The target was a LytR/AlgR family response regulator transcription factor from Bacteroidota.

Target sequence: MIRINLNEISYIESLSDYLKIHTSSNPVVIRETISNIEKELPDSKFIRTHRSFIVSLAALESYTNEYLEVKGKAIPISRSYKSSVLEKLEKWSVQ

Starting nanobody, numbered sequentially rather than by an antibody scheme: QVQLQESGGGLVQAGGSLRLSCAASGNSFGLFAHGWYRQAPGKEREFVAAIDTDGDPIYADSVKGRFTISRDNAKNTVYLQMNSLKPEDTAVYYCASENKEYWGQGTQVTVSS

Folding the sequences together gives this model.
């Protein structure tokens, strides 16, 4: 059994039938849908940017209208998620 | 907005090898994980292998050690090297991208005994 500290999660990547959970240490791979894991994550700390990605706001380095930067990676923002993402990120930038 | 095109399928004897390719259109290929699924007649489509954005693979137990997934981001292409093929591997193989949002048309792999 593997427990994952939410404070260590940087982003979650969909990998077909699996999710790769990127952390400050080793990544964790679980068999789960991204929609199901989204329900278990605090909305105040995580943001769904794409059908393939969830990002921890604590790990966010920068953003544009098209992507978030986390751990030096560009995480895309899809059209269907763009308005909710940009609204949430405006609050993040005000601190 | 992404088109996926599989190639490399065919007829091969048991114990043989085939390499499947999946070419993707668009300029976002490197931002996503990609995978292979297969579907035998009368069965549900099943997971075969996936490769994440860092190039780290995951395999179904039934193919582990025999199949190798890889990606070439410069060519927008995912590969599936299939070795030690068995009749049970006979199926249509599908390439998938962006959390199964996009699928190719499929390529037939037939392994004769």

All structures and outcomes here are computed predictions, not laboratory measurements.

## Mutant 1: D52W

Predicted affinity after D52W stood far above that of the starting design. In the binder's CDR2, Asp52 had touched target Leu15 and formed a salt bridge with Lys20, but it also lay near the negative charge of Glu13. Trp52 spread across target Glu13, Ser14, Leu15, Tyr18, Leu19, Lys20 and Val29. Covering this strand surface and removing the repulsion probably outweighed the lost salt bridge. This mutant became the current lead.

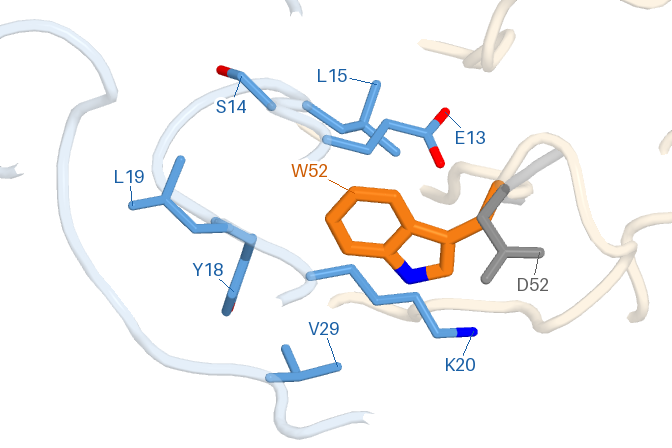
D52W, with the old side chain in gray, the new one in orange, and target residues including Glu13, Leu15, Tyr18 and Lys20 in blue. The close-ups each come from a single predicted structure, whose polar contacts are dashed; the text goes by what most predictions agree on, which may be fewer bonds.

## Mutant 2: A33F/D56G

Introducing A33F/D56G sharply lowered predicted binding relative to the current lead. In CDR1, Ala33 had rested against target Leu15, whereas Phe33 met target Glu13, Ser52 and Phe53. In CDR2, glycine removed the salt bridge from Asp56 to target Lys20. Either crowding by the ring or the missing charge pair could have been responsible, and neither mutation was kept.

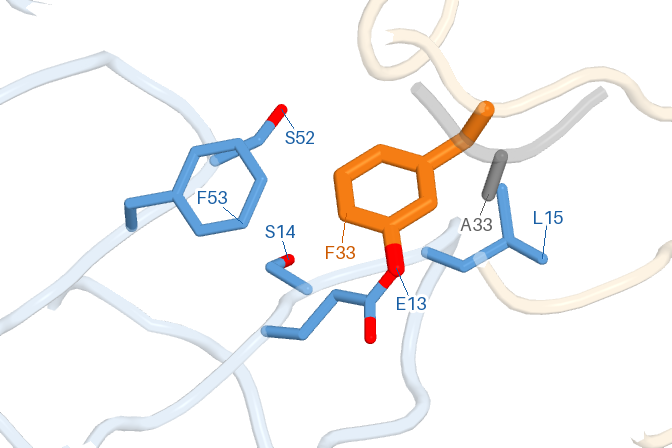
A33F, with target Glu13, Ser14, Leu15, Ser52 and Phe53.

## Mutant 3: I58F

Set against the current lead, the I58F mutant was predicted to bind much more tightly. Ile58 in CDR2 had contacted target Tyr18, and Phe58 kept that contact while reaching Val29. The ring probably extended the hydrophobic cover begun by binder Trp52. Elsewhere, binder Tyr37 regained a hydrogen bond to target Asp17, and binder Glu98 formed a backbone hydrogen bond with target Ser16. The current lead now carried D52W/I58F.

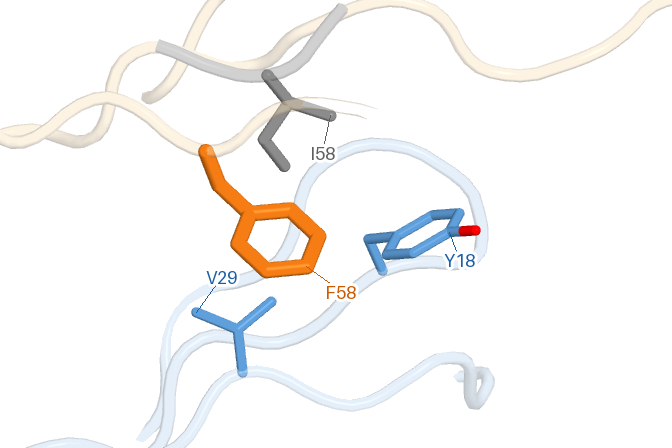
I58F, with target Tyr18 and Val29.

## Mutant 4: W52Y

Given W52Y, the mutant was expected to fall far short of the current lead in binding. Tyr52 retained contact with target Glu13 and Lys20 and hydrogen-bonded to the backbone of Tyr18, but lost tryptophan's close fit against Ser14, Leu15, Tyr18, Leu19 and Val29. A single aromatic ring was apparently too small for this surface, so Trp52 stayed.

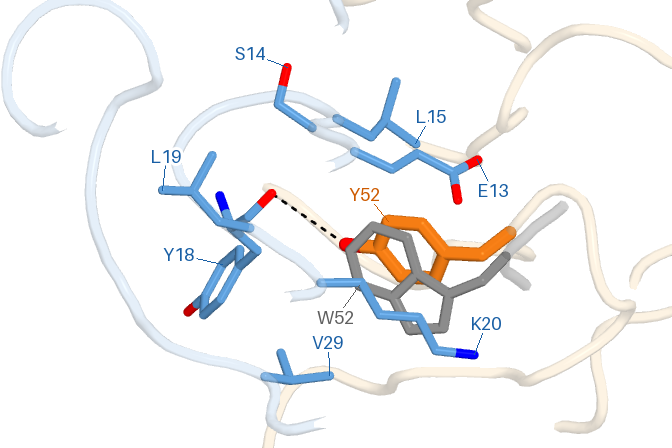
W52Y, with target residues including Glu13, Leu15, Tyr18 and Lys20.

## Mutant 5: A33Y

The A33Y mutant showed much weaker modelled binding than the current lead. Binder Ala33 had only grazed target Glu13, Ser14 and Leu15. Tyr33 made firmer contact with Leu15, but binder Phe32 lost target Phe53, and binder Trp52 lost target Ser14. The added bulk seemed to disturb its neighbours, a reminder that a lightly engaged alanine need not have usable space beside it.

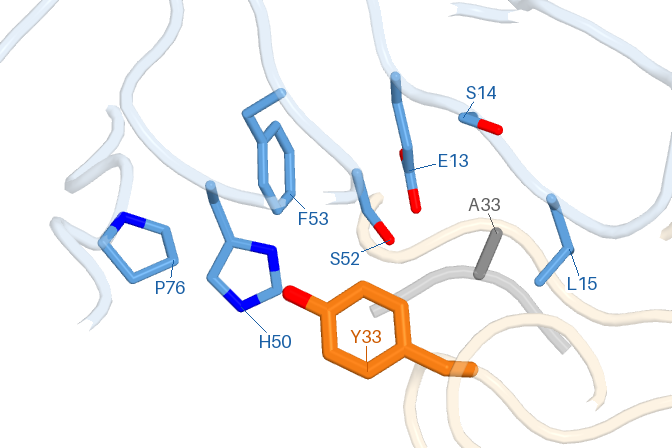
A33Y, with target residues including Leu15, His50, Phe53 and Pro76.

## Mutant 6: W52D

Computed affinity after W52D stood far below that of the current lead. Restoring the original aspartate recovered its salt bridge to target Lys20, but gave up the broad contact of the indole ring and again put a negative charge beside target Glu13. Even with Phe58 present, the binder thus depended on Trp52.

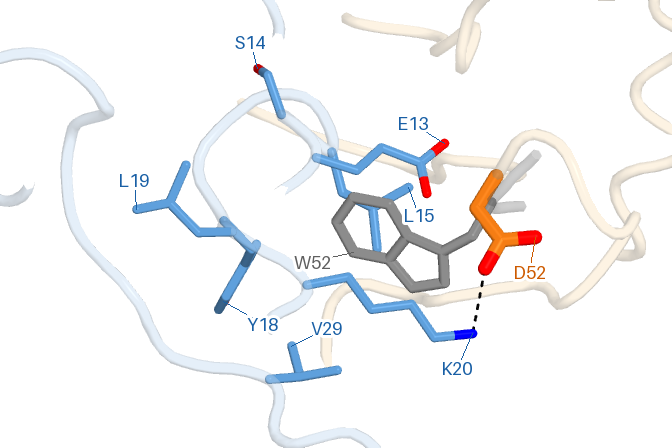
W52D, with target residues including Glu13, Tyr18, Lys20 and Val29.

## Mutant 7: T53N

Introducing T53N was predicted to weaken binding greatly compared with the current lead. Thr53 in CDR2 had nestled against target Glu13 and Lys73, hydrogen-bonding to both. Asn53 bonded to them only through its backbone, while its side chain turned to target Tyr11. Binder Glu98 also lost its links to target Ser16 and Arg51. Polarity alone was evidently insufficient, and threonine's short, branched shape may have placed its hydroxyl particularly well.

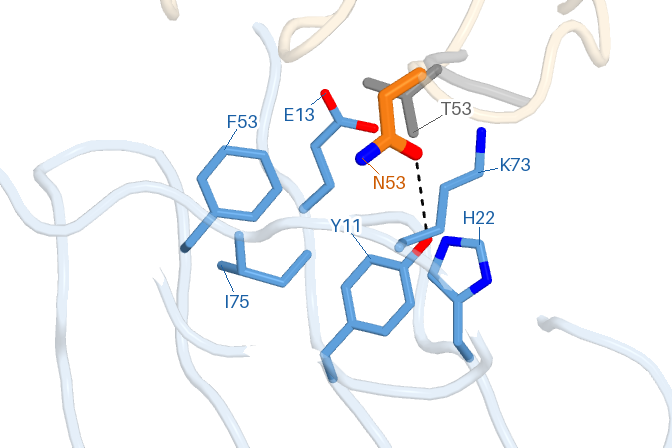
T53N, with target residues including Tyr11, Glu13 and Lys73.

## Mutant 8: A33I

Compared with the current lead, the A33I mutant was modelled as a far weaker binder. Ala33 had lightly brushed the target, but Ile33 found no lasting contact, and the nanobody shifted its position. Binder Phe32 came away from target His50 and Phe53. Together with the phenylalanine and tyrosine mutants, this suggested that position 33 had little room for bulk, whether aromatic or aliphatic.

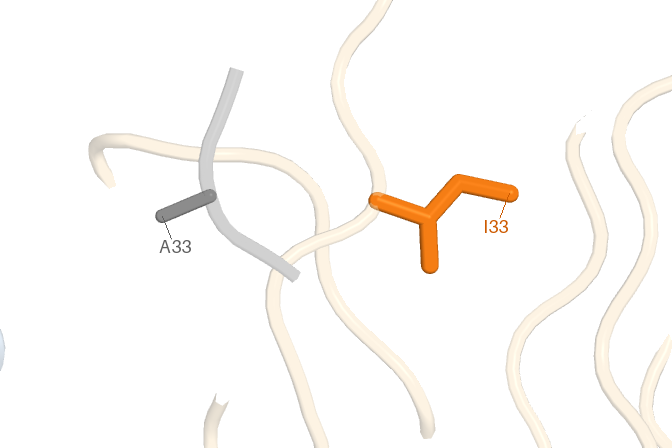
A33I, with the previous binder superimposed on the new pose.

## Mutant 9: T53A/F58V

With T53A/F58V, binding was expected to trail that of the current lead by a wide margin. Ala53 lacked threonine's hydroxyl and scarcely reached target Glu13 and Lys73. Val58 lost the contacts that phenylalanine had made with target Tyr18 and Val29. CDR2 thus gave up polar and hydrophobic contacts at once, and the cost could not be divided between the mutations.

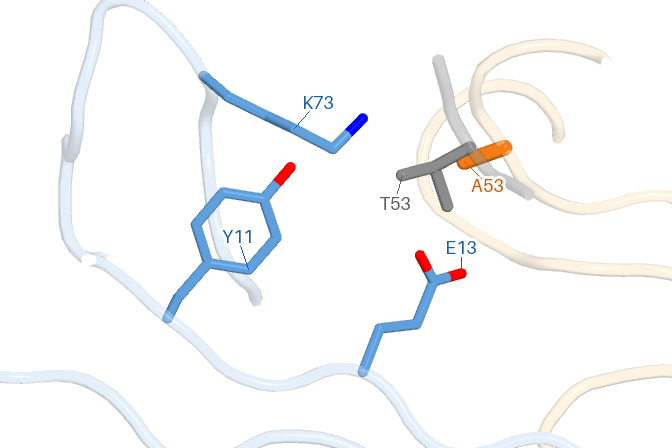
T53A, with target Tyr11, Glu13 and Lys73.

## Mutant 10: S97I

The S97I mutant was predicted to show weaker binding than the current lead. At this CDR3 position, serine and isoleucine alike only skimmed target Leu15, so the extra hydrophobic bulk bought no firm contact. Meanwhile, binder Tyr102 lost its hydrogen bond and close contact with target Arg51. The branched side chain may have unsettled the loop, although its own contacts did not explain the decline.

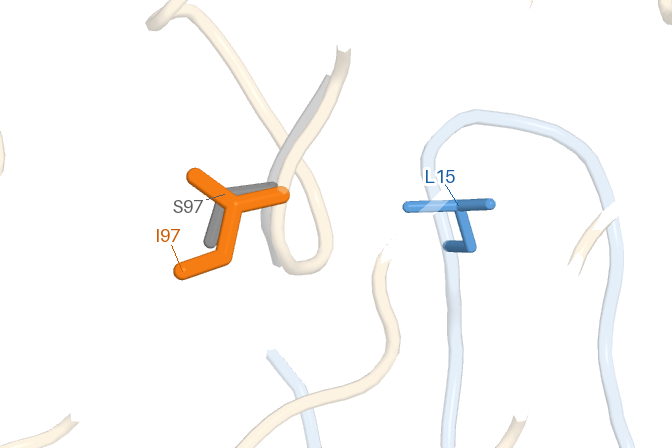
S97I, with target Leu15.

## Mutant 11: E101Y

Modelled affinity after E101Y lay far below that of the current lead. Glu101 in CDR3 had no persistent target contact in that design, while Tyr101 leaned against target Arg51. However, binder Phe47 lost target Tyr18, binder Trp52 lost target Val29, and binder Tyr37 lost its hydrogen bond to target Asp17. The local gain apparently came at the expense of the wider fit.

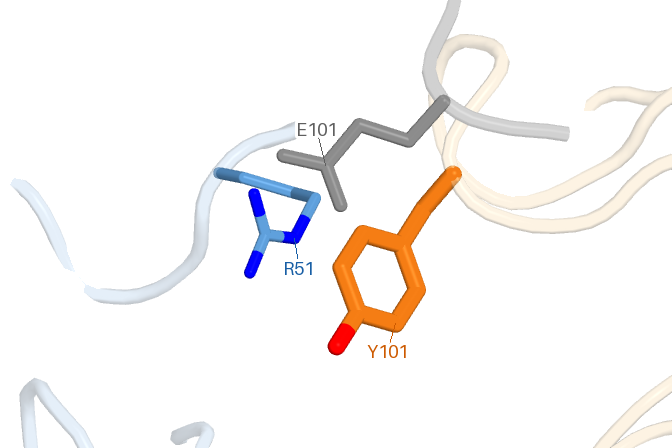
E101Y, with target Arg51.

## Mutant 12: D54S

Introducing D54S greatly reduced computed binding relative to the current lead. Asp54 in CDR2 had formed a salt bridge with target Lys20, which Ser54 replaced with a hydrogen bond. The bonds from binder Tyr37 to target Asp17 and from binder Glu98 to target Ser16 also disappeared. A neutral hydroxyl was probably a poor substitute for a carboxylate beside the positively charged lysine.

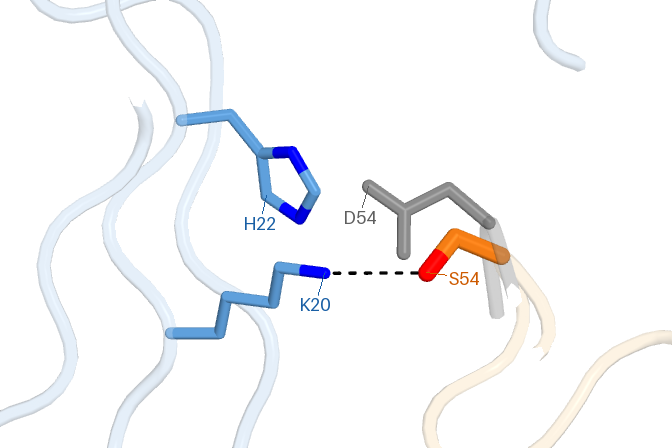
D54S, with target Lys20 and His22.

## Mutant 13: T53E/D54W

Against the current lead, the T53E/D54W mutant was predicted to bind far more weakly. It could not be placed reliably on the target, so its new contacts were unknown. The mutations removed Thr53, which had bonded to target Glu13 and Lys73, and Asp54, which had paired with target Lys20. Those losses, or a new negative charge near Glu13, were plausible but unconfirmed causes.

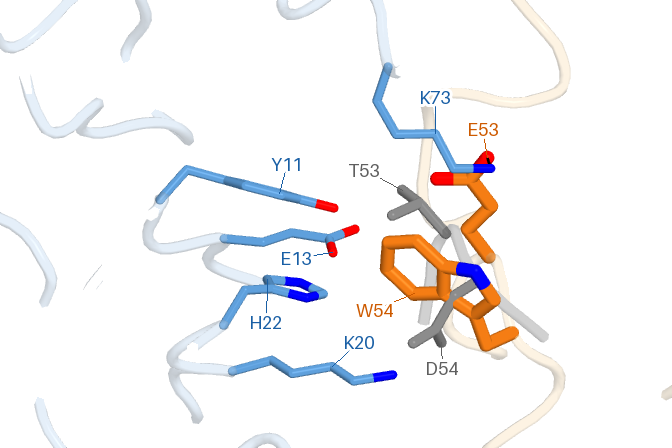
T53E/D54W, with target Tyr11, Glu13, Lys20, His22 and Lys73.

## Mutant 14: E98Y/E101Q

Given E98Y/E101Q, the mutant was expected to bind much less well than the current lead. Glu98 in CDR3 had made a backbone hydrogen bond with target Ser16 and a salt bridge with Arg51, whereas Tyr98 made only glancing contact with target His50, Arg51 and Ser52. Binder Gln101 settled against Arg51, but binder Phe47 and Trp52 lost target Tyr18 and Val29, respectively. Those losses echoed E101Y, so Tyr98 could not be assigned the blame alone.

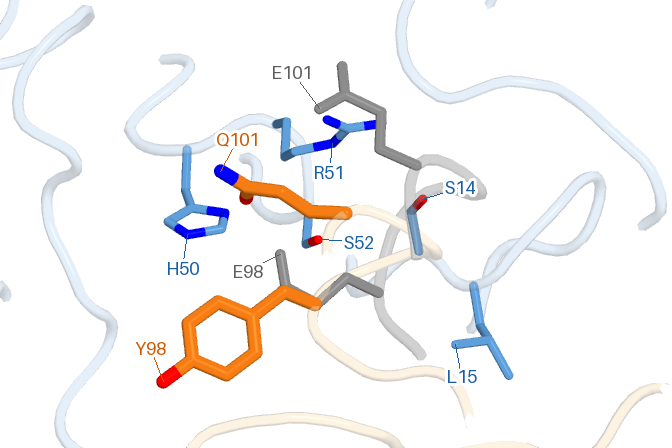
E98Y/E101Q, with target Ser14, Leu15, His50, Arg51 and Ser52.

## Mutant 15: Y102F

The Y102F mutant showed predicted binding roughly on par with the current lead. Tyr102 in CDR3 had lain against target Arg51 and hydrogen-bonded to it, while Phe102, lacking the hydroxyl, made no stable contact. That interaction seemed to contribute little, perhaps because water could satisfy the arginine equally well. The current lead remained D52W/I58F.

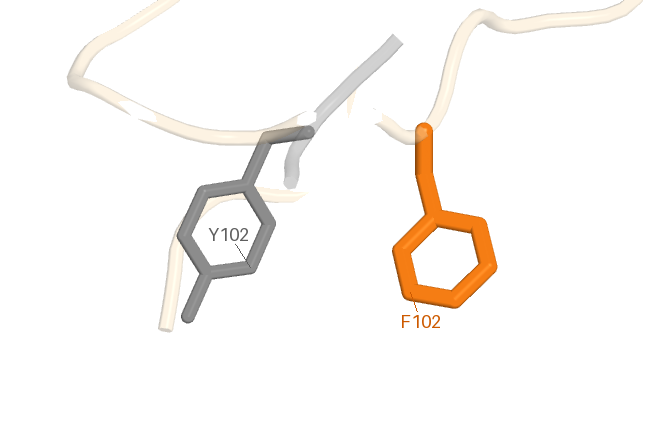
Y102F, with the previous binder overlaid on the new pose.

## Mutant 16: E98G/K100Q

Predicted affinity after E98G/K100Q stood above that of the current lead. Gly98 gave up glutamate's links to target Ser16 and Arg51, and instead hydrogen-bonded through its backbone to Arg51 and Ser52. Binder Lys100 had lacked a steady partner, but the backbone of Gln100 also bonded to Arg51. Binder Ala33 and Ala96 closed onto target Leu15, while binder Asn99 released Arg51 and Ser52.

Glycine's flexibility may have let CDR3 settle more favorably, although neither mutation was tested alone. Both were carried into the current lead.

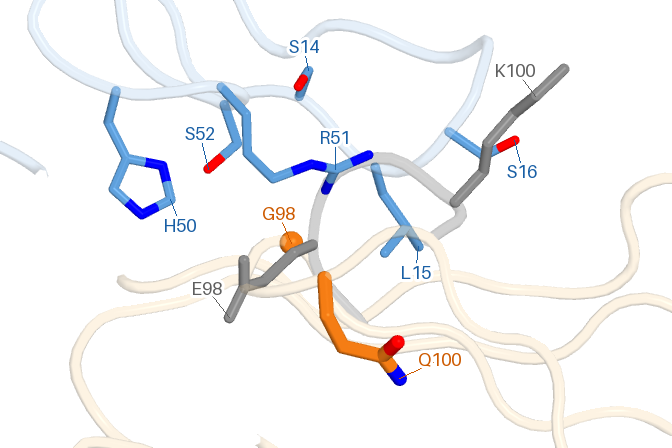
E98G/K100Q, with target residues including Leu15, Ser16, Arg51 and Ser52.

## Mutant 17: G98S/N99Q

Introducing G98S/N99Q left predicted binding about level with the current lead. Ser98 preserved the backbone hydrogen bonds to target Arg51 and Ser52 and added contact with Leu15, though binder Ala33 lost Leu15 and binder Gln100 lost its bond to Arg51. Gln99, like the asparagine it replaced, stayed at the fringe of target His50 and Arg51. Glycine therefore seemed dispensable when another small residue took its place. The pair was not adopted.

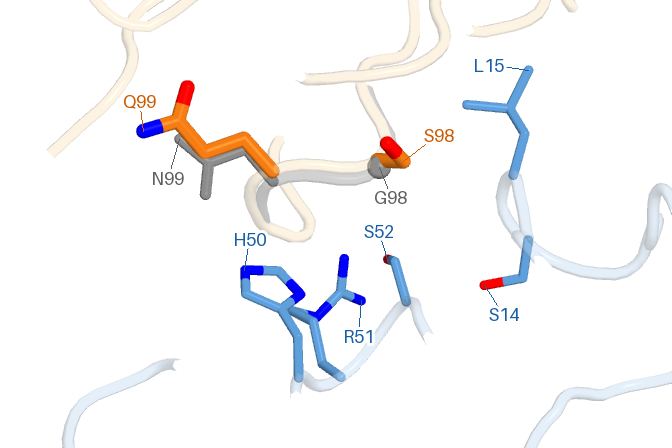
G98S/N99Q, with target Ser14, Leu15, His50, Arg51 and Ser52.

## Mutant 18: E101W

The E101W mutant and the current lead were predicted to bind about equally. In the rearranged CDR3, Glu101 had rested against target Arg51 and formed a salt bridge with it. Trp101 kept the contact without the charge pair, and binder Gly98 lost its backbone bond to Arg51. Contact between the indole and the arginine may have offset those losses. Glu101 was retained.

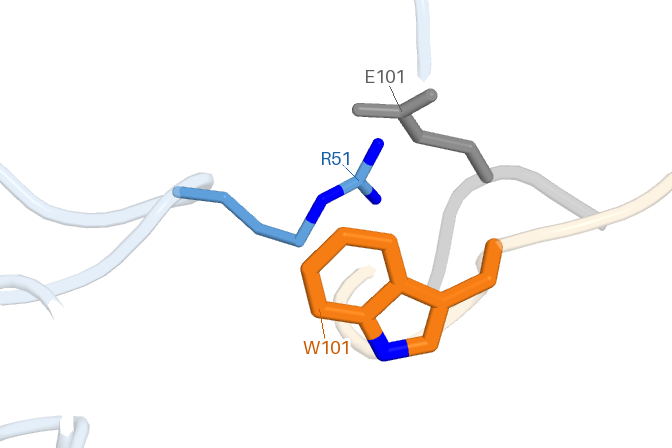
E101W, with target Arg51.

## The final design and the target's preferences

The best design was mutant 16, carrying D52W/I58F/E98G/K100Q. It was predicted to bind far better than the starting nanobody, and its interface was modelled with confidence.

Final sequence: QVQLQESGGGLVQAGGSLRLSCAASGNSFGLFAHGWYRQAPGKEREFVAAIWTDGDPFYADSVKGRFTISRDNAKNTVYLQMNSLKPEDTAVYYCASGNQEYWGQGTQVTVSS

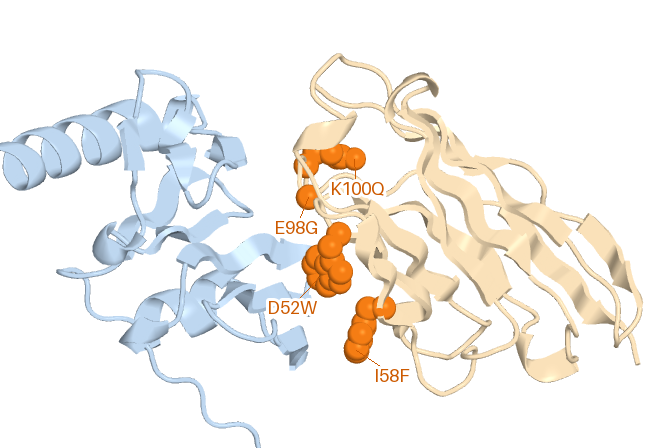
The final complex, with the target in pale blue, the binder in pale orange, and the side chains changed from the start as orange spheres.

The predictions most strongly favored aromatic cover of the target's strands by CDR2: tryptophan at 52 over the surface around target Leu15, Tyr18 and Lys20, and phenylalanine at 58 against target Tyr18 and Val29. Alongside these, they favored specific polar partners, with binder Thr53 bonding to target Glu13 and Lys73, and an acidic residue at 54 facing target Lys20. Binder Asp56 also paired with that lysine, but its contribution was never isolated. Binder Phe32 and the framework residues Tyr37 and Phe47 supplied further contacts and were never mutated.

In CDR3, the favored arrangement had a small residue at 98 together with Gln100, and used backbone hydrogen bonds to reach target Arg51 and Ser52. Position 102 tolerated phenylalanine. Position 101 accepted tryptophan in the final loop, although tyrosine had fared badly in the earlier one.

The predictions argued against bulk at binder position 33, isoleucine at 97, a smaller or acidic residue at 52, replacing Thr53, and neutralizing Asp54. More generally, they disfavored gaining a local contact at the cost of the fit across the rest of the interface.